The target is 3-demethoxyubiquinol 3-hydroxylase from a Hyphomonadaceae bacterium.

Target sequence: MRKPRPIAPGNSAGAQIDKARLAQMLRVDHAGEMAAVEIYKAQKAVFARTANTGDIYRQLDAQEKDEIIHKAEFDKILIERGIRPTIMAPIWQPAAWALGTITALMGEKAAHACTEAVEAVIEEHYLSQETELGATEADLRATIQKFREEETKHKDDAIAFGAKEAVGYPILSAFIKAGCRAAIGISQRI

Starting minibinder: SPLTRAQEIAPILLDIAADQVGNPGIGFFHVALAVWVVRLDGRDDPATRSIRRRAREVSRRIRRAQ

All structures and binding effects here are computed rather than measured, so they may be mistaken.

## Variant 1: S50A

S50A is predicted to stabilize the complex greatly and becomes the incumbent. Neither serine nor alanine at this helix 3 position makes steady target contact. Elsewhere, binder Ile16 and Gln20 now pack against target Trp97, and binder Ile26 against target Gln93. Alanine suits helices better than serine, so it may help indirectly by steadying the fold.

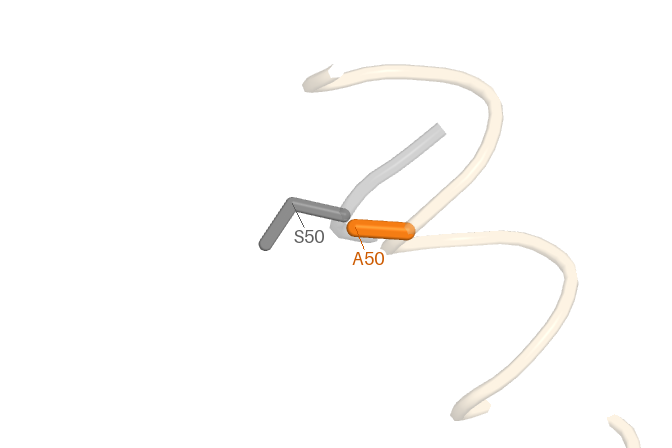
S50A, with no target residue near enough to draw; close-ups show old side chains gray, new ones orange and target residues blue. Each close-up shows one of several predicted models, with close polar atoms joined by dashes; a bond that most other predictions lack is treated as absent in the text.

## Variant 2: L3Y/I16W/N23L

With L3Y/I16W/N23L, the modelled interaction gets much weaker, and no reliable pose emerges. Binder loop residues Leu3 and Asn23 have little or no target contact in the incumbent, whereas Ile16 in helix 1 nestles against target Ala45, Val46, Arg49 and Trp97. Tryptophan may be too large there, though the swaps cannot be separated.

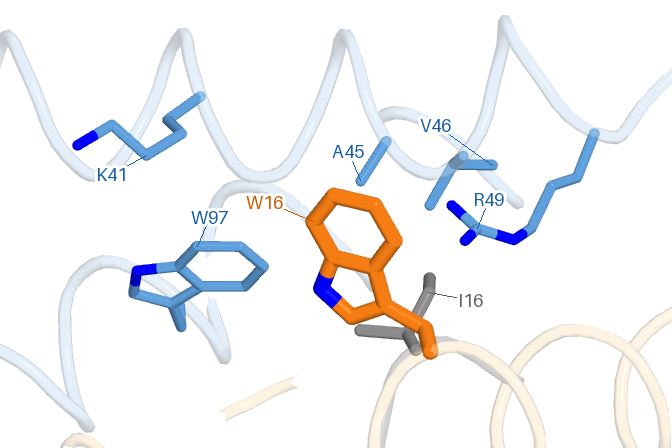
I16W laid onto the earlier pose, with target Lys41, Ala45, Val46, Arg49 and Trp97.

## Variant 3: D15F

The calculation strongly disfavors D15F. The binder's Asp15, in helix 1, lies against target Arg49, while the phenylalanine version finds no dependable placement. Trading a small acid for a bulky ring probably suits this positively charged neighbor poorly.

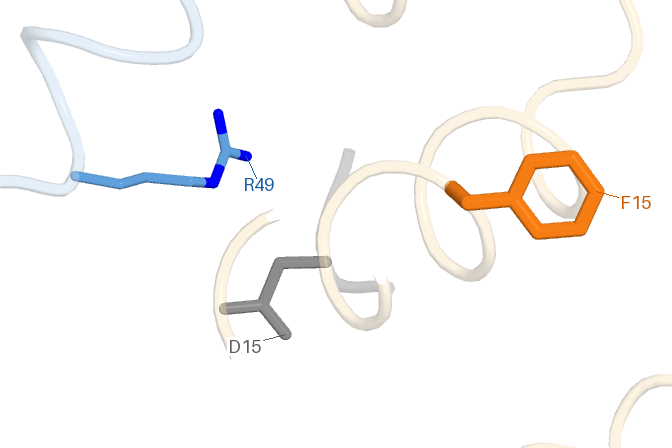
D15F superimposed on the earlier pose, beside target Arg49.

## Variant 4: H30S

H30S is predicted to be highly deleterious. From binder helix 2, His30 packs against target Trp97 and Thr101 and hydrogen bonds to the latter. Serine yields no trustworthy pose, plausibly because it lacks both the ring's surface and its reach.

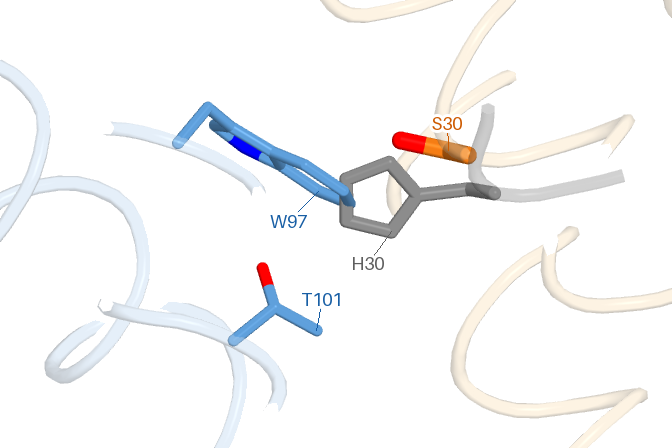
H30S with target Trp97 and Thr101.

## Variant 5: L13F/D15S/I16V

L13F/D15S/I16V, all in binder helix 1, is predicted to destabilize the complex severely. In the incumbent, Leu13 grazes target Thr101 and Leu105, Asp15 meets target Arg49, and Ile16 sits on the patch around target Val46. The variant's pose is too uncertain to show which swap is responsible.

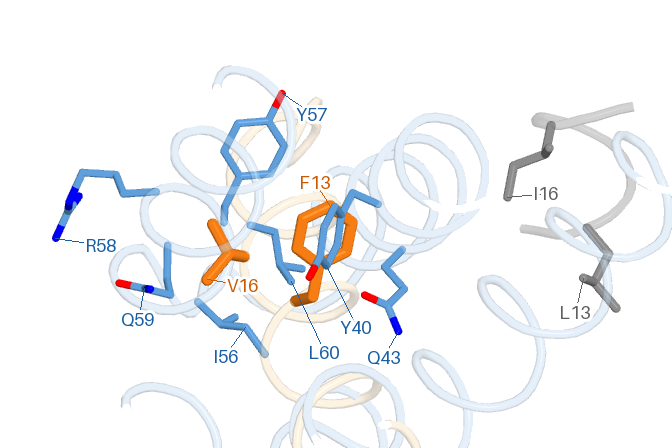
I16V and L13F overlaid on the earlier pose, with target Tyr40, Gln43, Ile56, Tyr57, Arg58, Gln59 and Leu60.

## Variant 6: L13F

On its own, L13F makes the modelled interaction weaker. The new ring packs against target Leu105, which leucine only brushes, and binder Ile12 reaches it too. However, Ile12 leaves target Arg49, and binder Ile16 leaves target Ala45 and Val46. The extra bulk seems to shift helix 1, improving one contact at the expense of others.

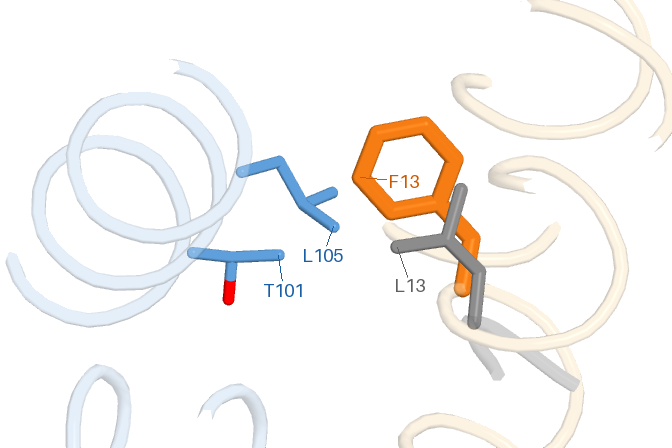
L13F near target Thr101 and Leu105.

## Variant 7: I16L

I16L is predicted to be neutral, so Ile16 stays. Leucine keeps target Ala45 but loses Val46, Arg49 and Trp97, while binder Asp15 gains a salt bridge to target Arg49. That pairing may offset the lost packing.

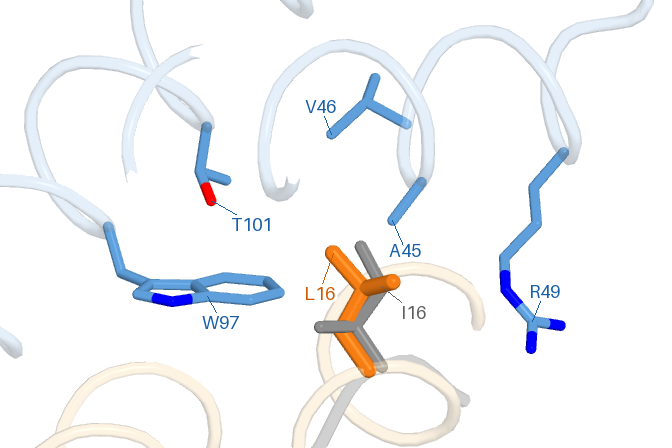
I16L among target Ala45, Val46, Arg49, Trp97 and Thr101.

## Variant 8: F29W

F29W is heavily disfavored by the calculation. Both rings at this helix 2 position rest on target Ala98, and binder Ile26 loses touch with target Pro94. That small change hardly explains so large a penalty, but the indole may be awkward to accommodate.

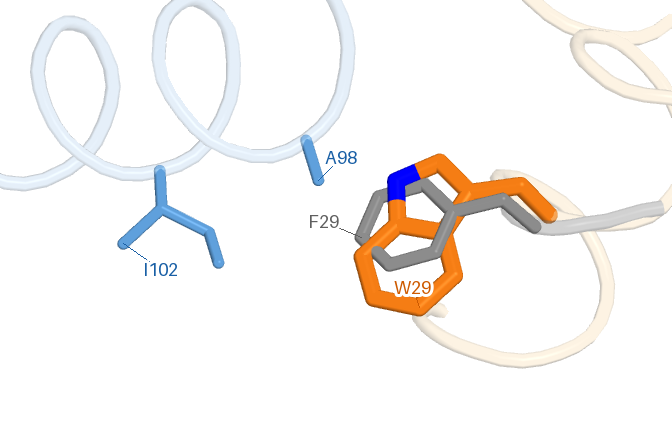
F29W beside target Ala98 and Ile102.

## Variant 9: F29L

The modelled interaction gets stronger with F29L, which joins S50A in the incumbent. Leucine retains target Ala98 and adds Pro94 and Trp97, although binder Ile26 again gives up Pro94. A smaller, branched side chain apparently settles more easily against this nonpolar stretch of target helix.

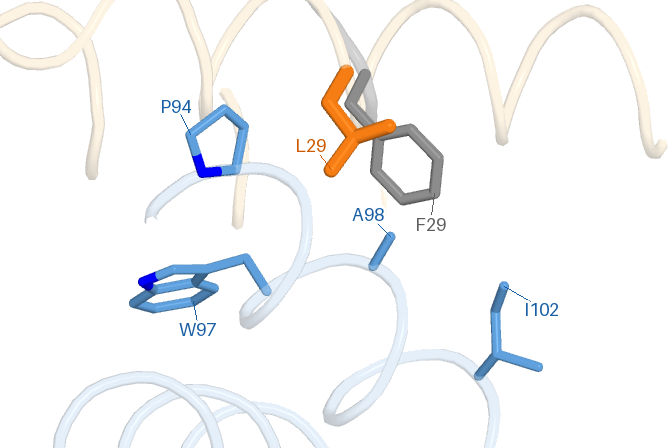
F29L with target Pro94, Trp97, Ala98 and Ile102.

## Variant 10: I26M

I26M is predicted to destabilize the complex. In binder helix 2, Ile26 touches target Gln93 and Trp97, and methionine keeps Trp97 but trades Gln93 for Ala42. Binder Ile12 picks up target Thr50, while binder Ile16 loses Trp97. The longer, more flexible chain may loosen the packing around that tryptophan.

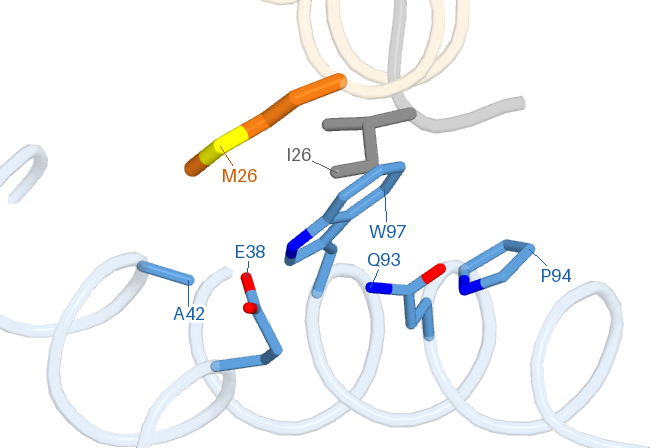
I26M amid target Glu38, Ala42, Gln93, Pro94 and Trp97.

## Variant 11: G22D/F28Y/H30N

The calculation disfavors G22D/F28Y/H30N. Binder positions 22 (loop) and 28 (helix 2) make no lasting target contact before or after. Asn30 hydrogen bonds to target Trp97, replacing histidine's packing and its bond to target Thr101. Binder Ile12 gains target Thr50, but binder Asp15 and Ile26 lose target Arg49 and Gln93, respectively. H30N is the likeliest cause, though it is not isolated.

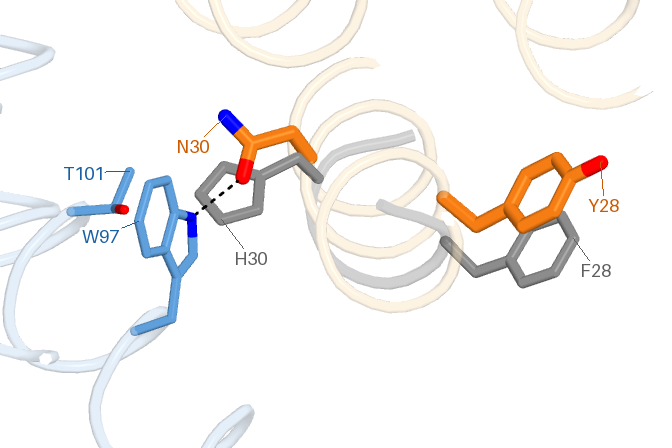
H30N and F28Y, with target Trp97 and Thr101.

## Variant 12: I26V

I26V leaves the modelled interaction essentially unchanged, and Ile26 is retained. Valine touches target Gln93 and Trp97 just as isoleucine does. A compact, beta-branched side chain may therefore matter more here than length.

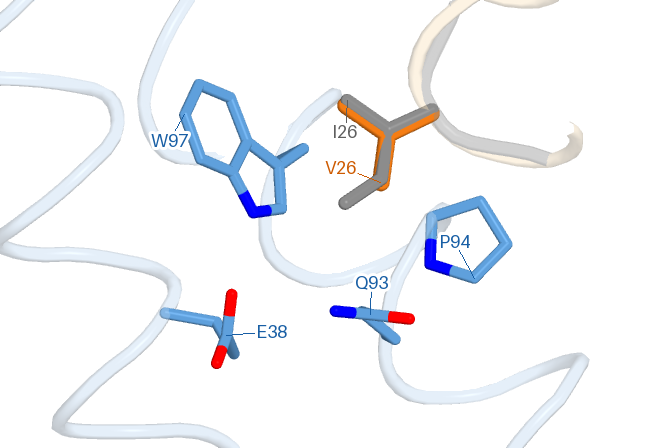
I26V near target Glu38, Gln93, Pro94 and Trp97.

## Variant 13: H30G

A large destabilization is predicted for H30G. Glycine only skims target Trp97 and loses target Thr101 altogether. Binder Ile26 and Leu33 gain target Pro94 and Trp97, respectively, but binder Gln20 loses Trp97 and binder Leu29 loses target Ala98. The neighbors apparently cannot replace histidine, and glycine may also loosen the helix.

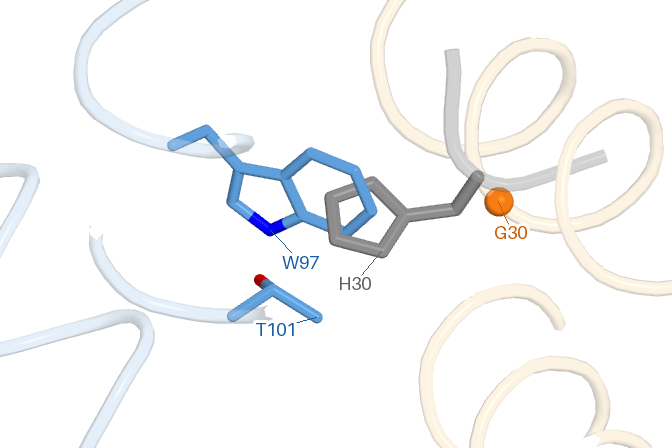
H30G opposite target Trp97 and Thr101.

## Variant 14: P11R/D15S/L29F

P11R/D15S/L29F is predicted to be beneficial and is carried forward. Binder position 11, in helix 1, stays clear of the target, while Ser15 keeps the packing against target Arg49 and adds a hydrogen bond. The restored Phe29 touches only target Ala98, and binder Ile26 regains target Pro94.

Since leucine beat phenylalanine earlier, the gain plausibly comes from the serine's bond or from removing a helix-straining proline, but neither swap is tested alone.

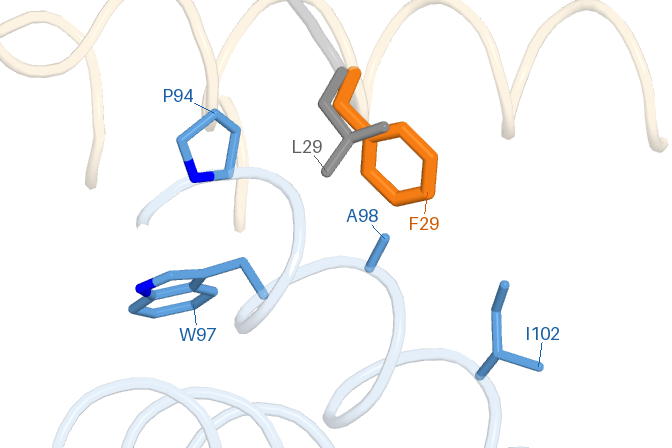
L29F with target Pro94, Trp97, Ala98 and Ile102.

## Variant 15: N23D

The calculation is indifferent to N23D, so the incumbent keeps Asn23. Both side chains at this binder loop position merely brush target Gln93, which probably leaves the added charge little to act on.

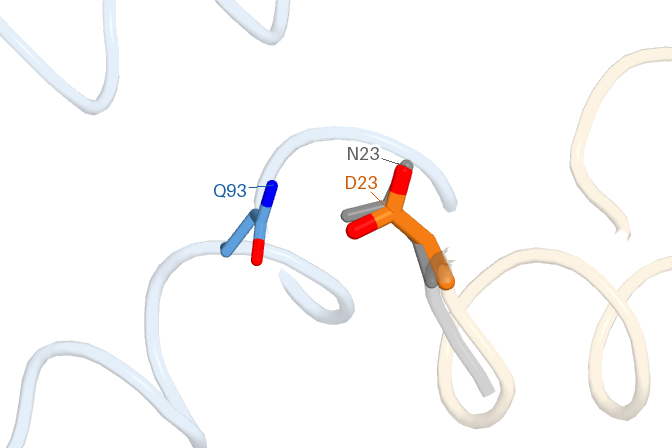
N23D beside target Gln93.

## What the predictions favor

The best design overall is P11R/D15S/S50A, with a confidently modelled interface and much stronger predicted binding than the starting minibinder.

Final sequence: SPLTRAQEIARILLSIAADQVGNPGIGFFHVALAVWVVRLDGRDDPATRAIRRRAREVSRRIRRAQ

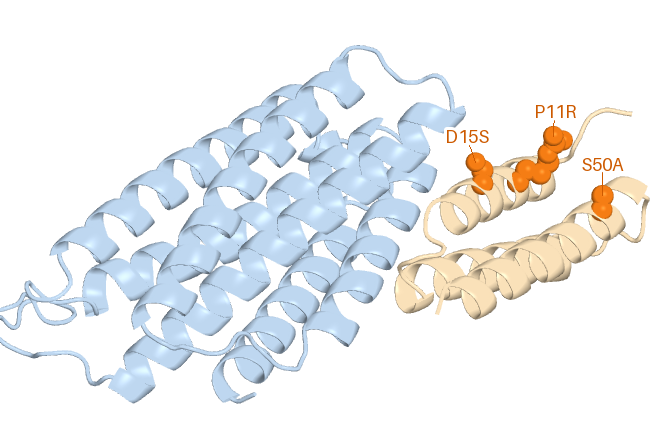
The final complex, with the target pale blue, the binder pale orange and side chains that differ from the start as orange spheres.

The predictions favor a binder that surrounds target Trp97, here with Ile16, Gln20, Ile26 and His30. Binder position 30 does best with histidine, which also hydrogen bonds to target Thr101. Position 26 suits isoleucine or valine, and position 16, against target Ala45, accepts isoleucine or leucine. Over target Ala98, binder position 29 prefers leucine in the direct comparison, although the best design carries phenylalanine.

Target Arg49 appears to want polar partners, supplied by a salt bridge from binder Asp19 and a hydrogen bond from binder Ser15. Binder Ile12 packs against that arginine and Ile9 covers target Leu105, though neither they nor Asp19 are varied. Away from the interface, alanine is favored at binder position 50.

The swaps to avoid are those that shrink His30, put methionine at 26, or add aromatic bulk, whether phenylalanine at 13 or 15 or tryptophan at 29 and possibly 16.